A minibinder against a Lachnospiraceae WXG100 protein

We start with a helical minibinder of 83 residues, which lays its first two helices along its target, a WXG100 family type VII secretion protein from Lachnospiraceae. Every structure and binding effect here is a prediction model's presumably sensible guess, not a measurement.

The starting design: MSEEEKEELEEIIETLEKLIELAIEAIELGPSASAERGLALAKEVKRAYDILLGPEASEEDEEKFDKLFEEAEELYEERKKAQ

The target: MMMDVHLKVTPEELKVKAEQVNGHLSALRQRFQSMEQSVNRSASYWQGEAGDMHRRDYQERKEGIGEIFRRLSEQVSDLQAIAANYQESERQVSEFLGDLPSDVIL

A model of the two together, with the target as the first chain:
């Protein structure tokens, strides 16, 4: 870098961070699944209205949480694809400029 | 709230923070498609935060997320002007 400026986000950095975040989302979905099992097992030792309400509240949350994580993961995957295409375009332009006459520069 | 439920909540908050940081970086990258997707991601994260945490969120966490979302919007406007 010839300039003395703050580091900018590169396409590769964005791609790597998107991959890391998708990993976190996947891990959360797995842990949420494990929590569901724990809550369901509580029916064997926590009975009555309070226990029933806890399990009901959890089920209502679960129905929303899964869809939220799915939508977020799709958004991250779309962003990762945009970064990858940008990175590839930069590579192609660099190679292209090295080989072409000046009047055919993209 | 059980200890397992507290850990899950903390992990959700941490992940939403990483998501909005990613959105800010996508806006900072510069190309219109990346900036628009980054802003869209930031909006989805704010929506997810409100739904998942709602009344359970601390005032400190709400303030932190509101500031991060404002940063994303401000950066997007600056990038749009620079284009």
């Amino acid at each position: 870098m010839m300039m003395d400026v703050h580091l900018k986000v590169t396409p590769e950095e964005l791609k790597v961070k998107a991959e890391q975040v998708n990993g976190h989302l996947s891990a959360l979905r797995q842990r949420f699944q494990s929590m569901e099992q724990s809550v369901n097992r509580s029916a064997s030792y926590w009975q009555g209205e309070a226990g029933d309400m806890h399990r009901r509240d959890y089920q209502e949350r679960k129905e929303g949480i899964g869809e939220i994580f799915r939508r977020l993961s799709e958004q991250v995957s779309d962003l990762q694809a945009i970064a990858a295409n940008y990175q590839e375009s930069e590579r192609q332009v660099s190679e292209f400029l090295g080989d072409l006459p000046s009047d055919v520069i993209l | 709230m059980s200890e397992e439920e507290k850990e899950e909540l903390e992990e959700i908050i941490e992940t939403l923070e990483k998501l909005i940081e990613l959105a800010i970086e996508a806006i900072e990258l510069g190309p219109s498609a990346s900036a628009e997707r980054g802003l869209a991601l930031a909006k989805e994260v704010k929506r997810a935060y409100d739904i998942l945490l709602g009344p359970e969120a601390s005032e400190e966490d709400e303030e932190k997320f509101d500031k991060l979302f404002e940063e994303a919007e401000e950066l997007y406007e600056e990038r749009k002007k620079a284009q």

On the binder's first helix, I12, T15, L19 and L22 cover a strip including target L28, H24 and V21. On the second, R37 and E44 pair with target D78 and R71. Replacements are always in the binder, and target residues are labeled as such.

1. We begin with E5→R + I12→P + A26→V. The original residues touch target M35 and H54, L28, and L14 and L79, respectively. The variant is predicted to weaken binding. R5 loses its hold on the target, and proline probably strains the helix.

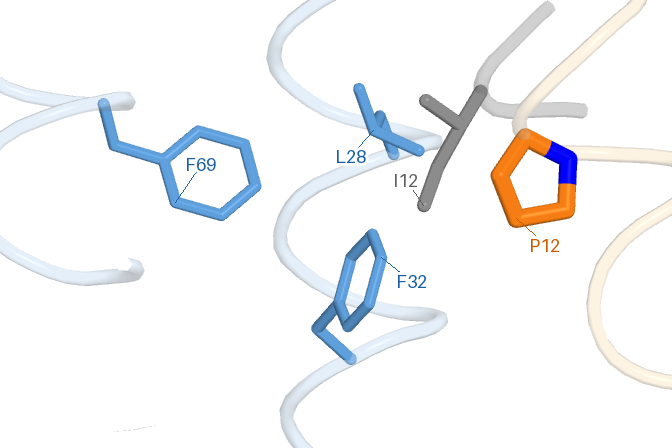
I12→P near target L28, F32 and F69, with the old side chain gray, the new one orange and target residues blue. Each close-up shows one of several predicted models, with close polar atoms joined by dashes; the text goes by what most predictions agree on, which may be fewer bonds.

2. G38→A changes a second-helix glycine that has no stable target contact. This is computed to be favorable, and becomes the best design so far. Alanine makes no stable contact either, so it may help by steadying the helix.

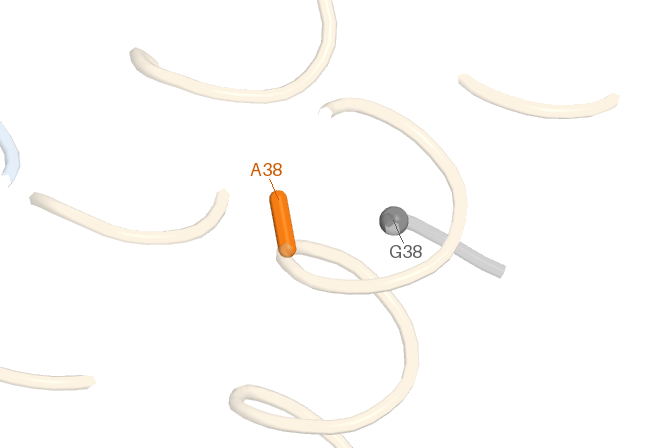
G38→A, with no target residue near enough to draw.

3. In I12→L + K18→E + E44→Q, I12 lies against target R31, F32 and M35, K18 against target H24, and E44 pairs with target R71. The predicted effect is negative. L12 keeps the same neighbors and E18 adds a hydrogen bond, but Q44 forfeits the salt bridge, a plausible cost.

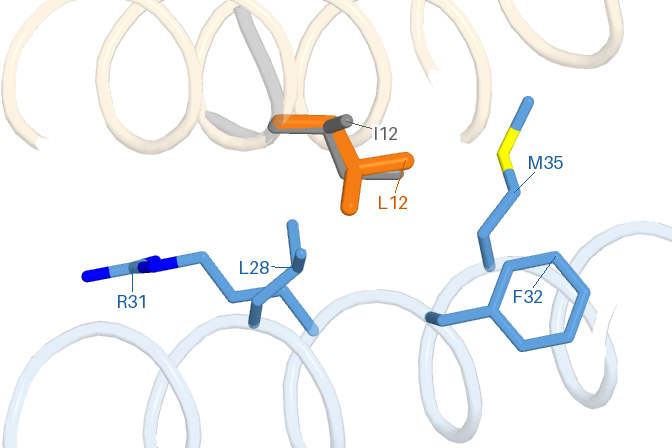
I12→L among target L28, R31, F32 and M35.

4. Next comes L29→H + S34→W + R37→Y + E44→D. L29 and S34 touch target L14, while R37 and E44 hold their salt bridges. The set is predicted to diminish binding. W34 reaches further, but H29 nearly lets go and Y37 loses the bonds to target Q75 and D78, which may outweigh that gain.

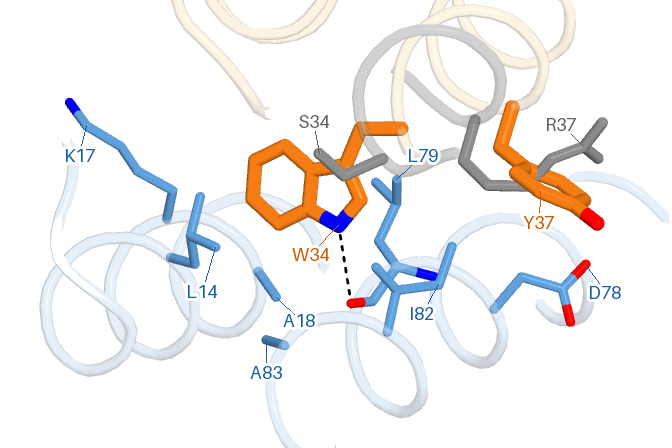
S34→W + R37→Y beside target L14, D78, L79 and I82.

5. E4→M + E8→D + R37→H + I51→L replaces partners of target R41, M35, D78 and I68, respectively. It is computed to be strongly unfavorable. D8 gains a salt bridge to target R31 while E11 loses its own, and those to target R41 and D78 vanish. These losses may add up.

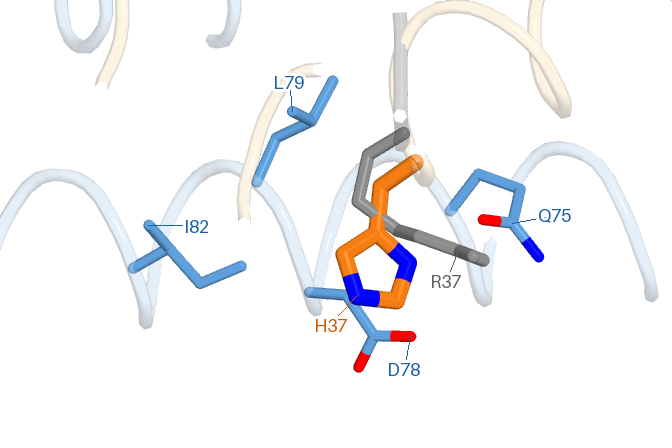
R37→H with target Q75, D78, L79 and I82.

6. Now take E4→R + E8→G + G30→S + R37→K. E4, E8 and R37 meet target R41, M35 and D78, while G30 sits in a loop at the edge. Predicted binding weakens. K37 keeps its salt bridge, so likelier causes are R4, which disengages, and G8, which sheds packing and may loosen the helix.

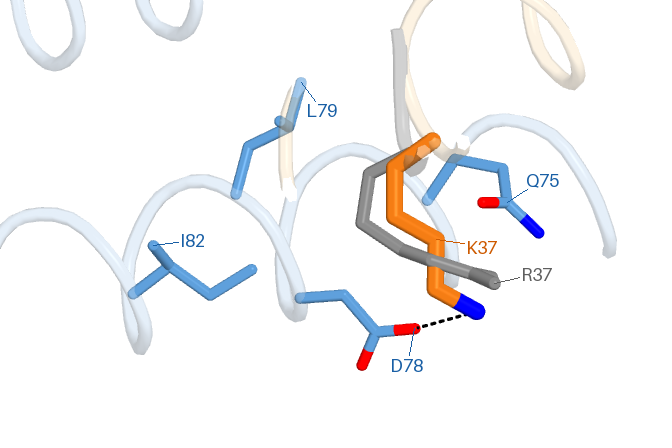
R37→K beside target Q75, D78, L79 and I82.

7. R37→E alone replaces the arginine bonded to target Q75 and D78. The computed effect is unfavorable. Glutamate still packs there, but loses both bonds and puts a negative charge beside target D78, which probably repels it.

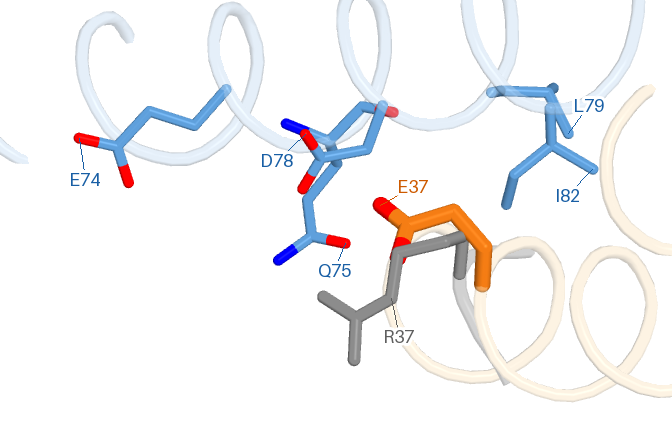
R37→E near target E74, Q75 and D78.

8. E11→L changes a first-helix glutamate that forms a salt bridge with target R31. It is predicted to weaken binding sharply. Leucine rests against target L28 and R31, the binder shifts, and E4 and E5 leave target S38. This spot seems to prefer a polar side chain.

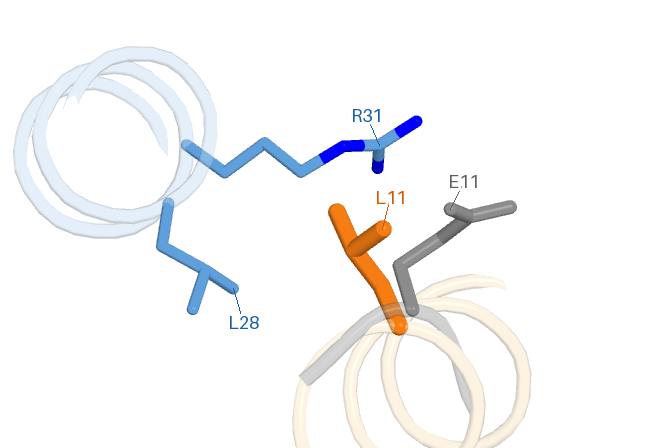
E11→L near target L28 and R31, with the old binder laid onto the new pose.

9. With S2→R + E5→Q + S34→I, we replace residues that graze target Y45, hydrogen-bond to target H54 and touch target L14, respectively. Predicted binding is about unchanged, and we keep variant 2. R2 finds target W46, Q5 bonds to target S38, and I34 adds target L79 and I82. Contacts lost by L22 and L29 may offset this.

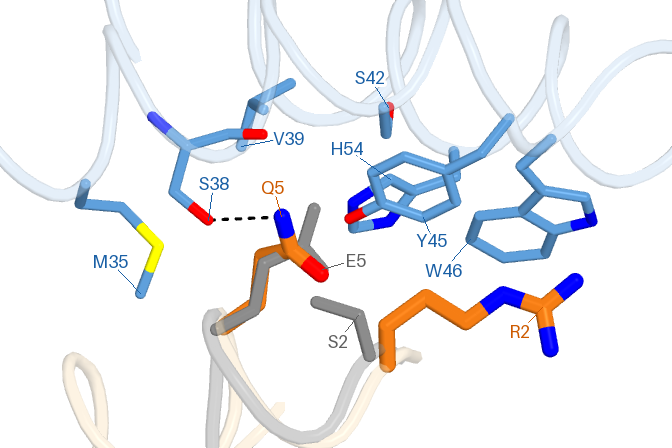
E5→Q + S2→R near target S38, Y45, W46 and H54.

10. Consider S34→Q + E44→D + R47→Y. S34 touches target L14, and both E44 and R47 sit by target R71. The predicted effect is strongly negative. Q34 moves to target L79 and I82, and Y47 meets target I68. The shorter D44 loses the salt bridge here, a possible cause, though it keeps it in variant 4.

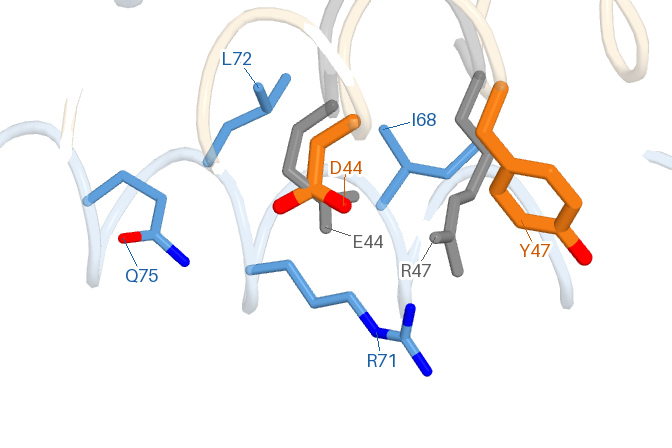
E44→D + R47→Y with target I68, R71, L72 and Q75.

11. In E8→Q + L22→Y + A26→Q + A33→L, E8 touches target S34 and M35, L22 lies around target V21, and both alanines are marginal. The computed effect is roughly neutral, so nothing carries forward. Y22 reaches target L79 and L33 meets target I82, perhaps balancing packing lost by L19 and L29.

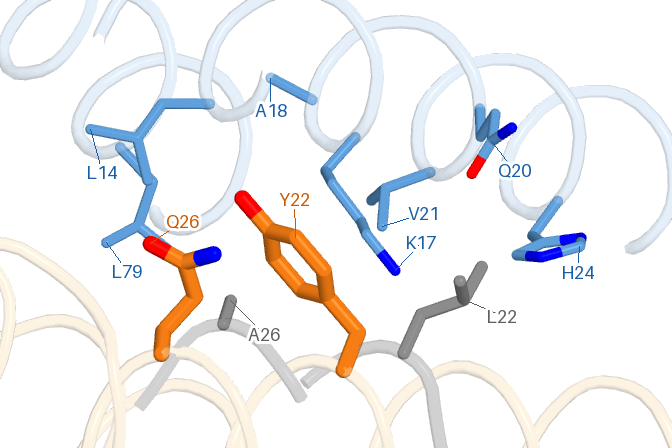
L22→Y + A26→Q near target L14, K17, V21 and L79.

12. Then comes A26→V + S34→V + V45→K + L52→V. A26 and V45 only brush the target, S34 touches target L14, and L52 sits against target F32 and I65. This is predicted to diminish binding greatly. Contacts at these positions change little and don't explain it, though lysine may be costly in nonpolar surroundings.

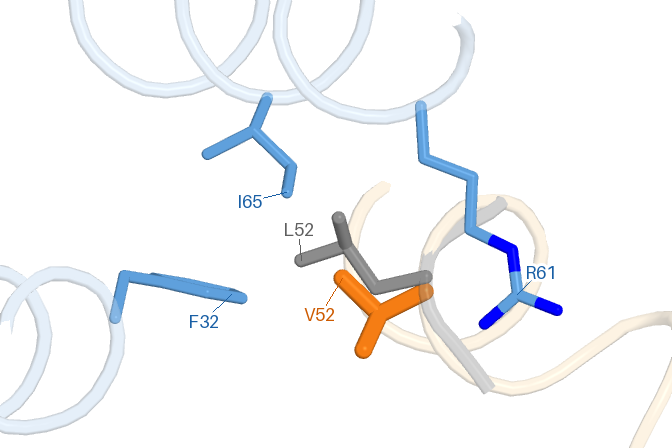
L52→V beside target F32, R61 and I65.

13. E8→I + E11→Q + S34→A alters the partners of target S34 and M35, R31, and L14, respectively. It is predicted to boost binding, and becomes the best design so far. All three keep their packing. Q11 gives up the salt bridge, while T15 gains a hydrogen bond to target R31. Isoleucine may suit the target's methionine, and position 11 apparently needs no charge.

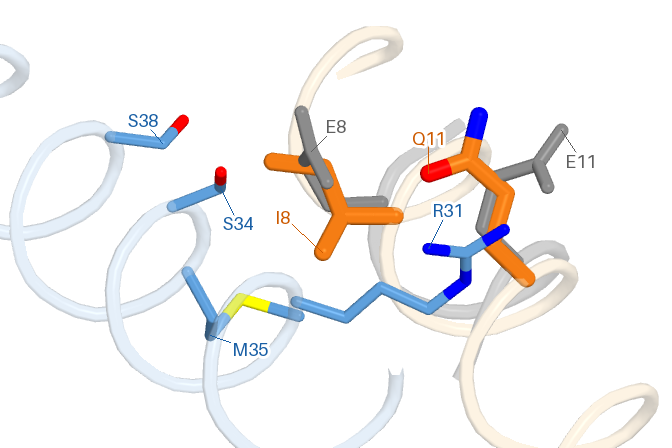
E8→I + E11→Q with target R31, S34, M35 and S38.

14. From there we try L22→V + E25→K + L41→R + R79→T. L22 and L41 both touch target V21, E25 pairs with target K17, and R79 has no lasting contact. The predicted effect is negative. The binder sits differently, with R41 pairing with target E74. Reversing the charge beside target K17 and charging a nonpolar contact may both contribute.

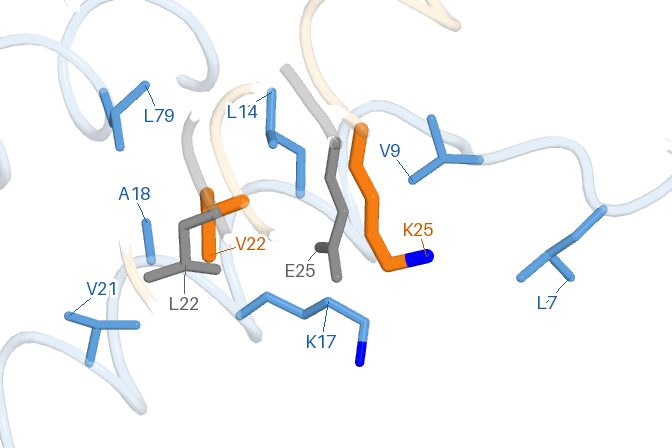
L22→V + E25→K near target V9, K17, V21 and L79, with the old binder overlaid on the new pose.

15. In L22→T + R37→K + L41→I + L52→M, the old residues touch target H24, D78, V21 and F32, respectively, among others. The combination is predicted to strengthen binding, and we carry it forward. T22 hydrogen-bonds to target H24, and K37 forms a salt bridge with target D78. I41 adds target L72, V76 and L79, while M52 adds target M35 and I65. Fuller packing probably helps, but no single replacement can take the credit.

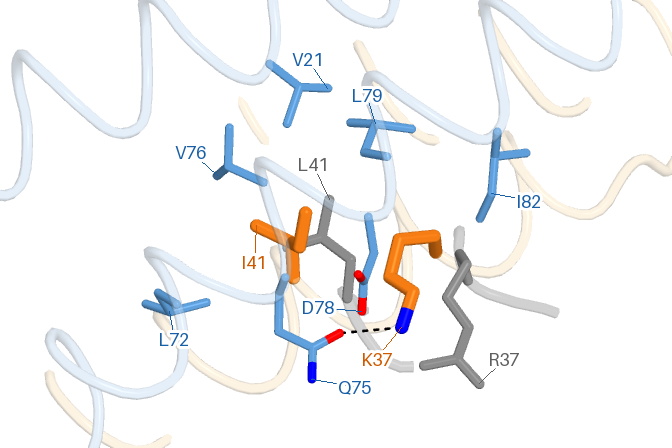
L41→I + R37→K among target V21, L72, V76, D78 and L79.

16. Next is K18→H + L19→F + A48→L + Y49→F. K18 and L19 touch target H24, A48 meets target F32 and I68, and Y49 skims target F32. Computed binding hardly moves, so variant 15 stays. F19 and L48 reach more nonpolar surface while H18 and F49 withdraw, suggesting that extra bulk need not pay.

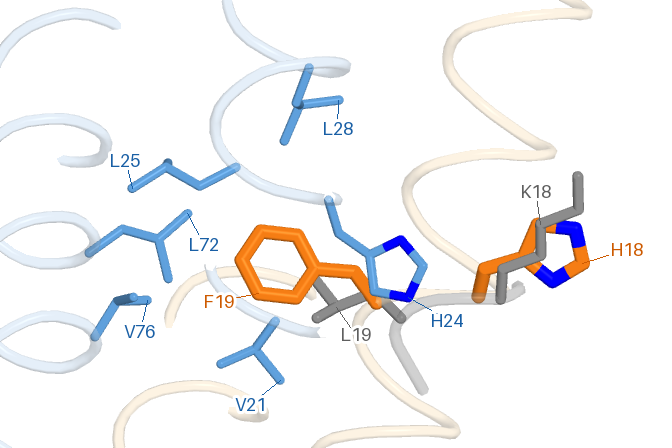
L19→F + K18→H near target V21, H24, L25, L28 and L72.

17. I12→M + E44→R + A48→E + L53→M replaces two neighbors of target F32, the partner of target R71, and a marginal leucine. It is computed to be highly unfavorable. The binder shifts, R44 loses the salt bridge, and E48 lies against target I65. Charge repulsion and an acid on a nonpolar patch are likely reasons.

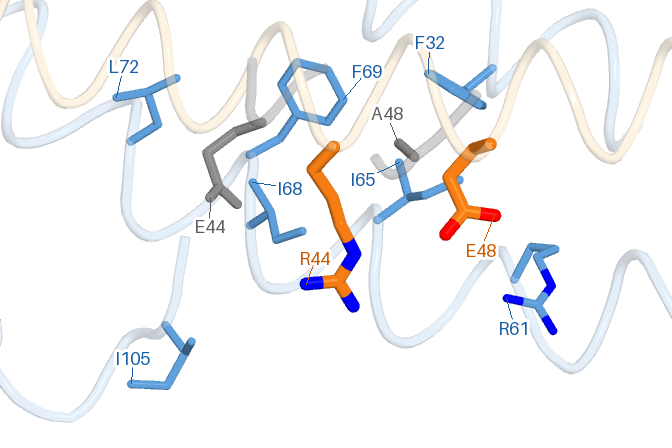
A48→E + E44→R near target F32, I65, I68 and L72.

18. In Q11→D + K37→H + R47→E, Q11 touches target R31, K37 pairs with target D78, and R47 lies near the like-charged target R71. Predicted binding stays about level, and the replacements are not kept. E47 gains a salt bridge as H37 loses one, so the two may cancel.

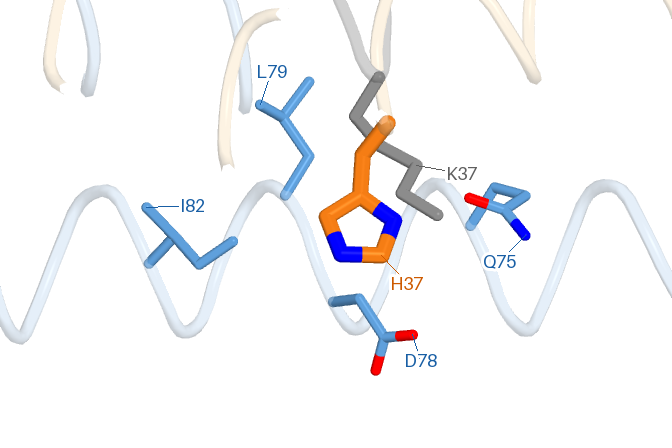
K37→H beside target Q75, D78, L79 and I82.

The best design overall is variant 15, predicted to bind far better than the start. It carries E8→I + E11→Q + L22→T + S34→A + R37→K + G38→A + L41→I + L52→M.

Its sequence: MSEEEKEILEQIIETLEKLIETAIEAIELGPSAAAEKALAIAKEVKRAYDIMLGPEASEEDEEKFDKLFEEAEELYEERKKAQ

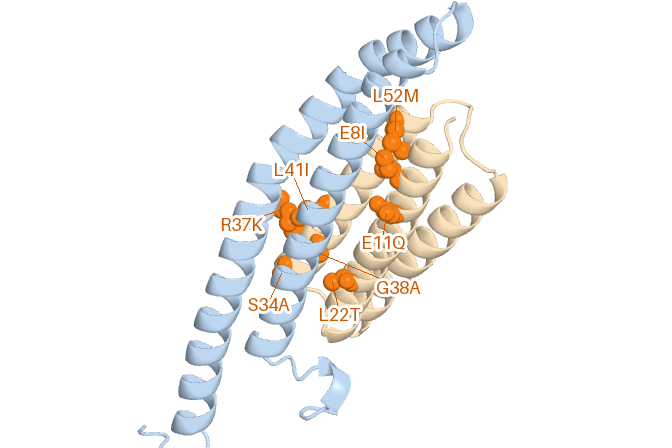
The final complex, with the target pale blue, the binder pale orange and side chains changed from the start as orange spheres.

So what does this target want? The predictions favor a nonpolar center, with binder L19 and I41 around target V21, and binder I12, A48 and M52 around target F32. They also favor alanine over glycine at binder position 38, probably for the helix's sake.

Around that center, they favor matching polar groups: binder glutamates at 4, 25 and 44 facing target R41, K17 and R71, a positive residue at 37 facing target D78, and a polar one at 11 beside target R31. Most of these preferences are inferred from combined replacements, with only positions 11, 37 and 38 tested alone. The predictions argue against reversing those charges, against leucine at 11, against proline or glycine in the first helix, and against charged side chains at 41, 45 or 48.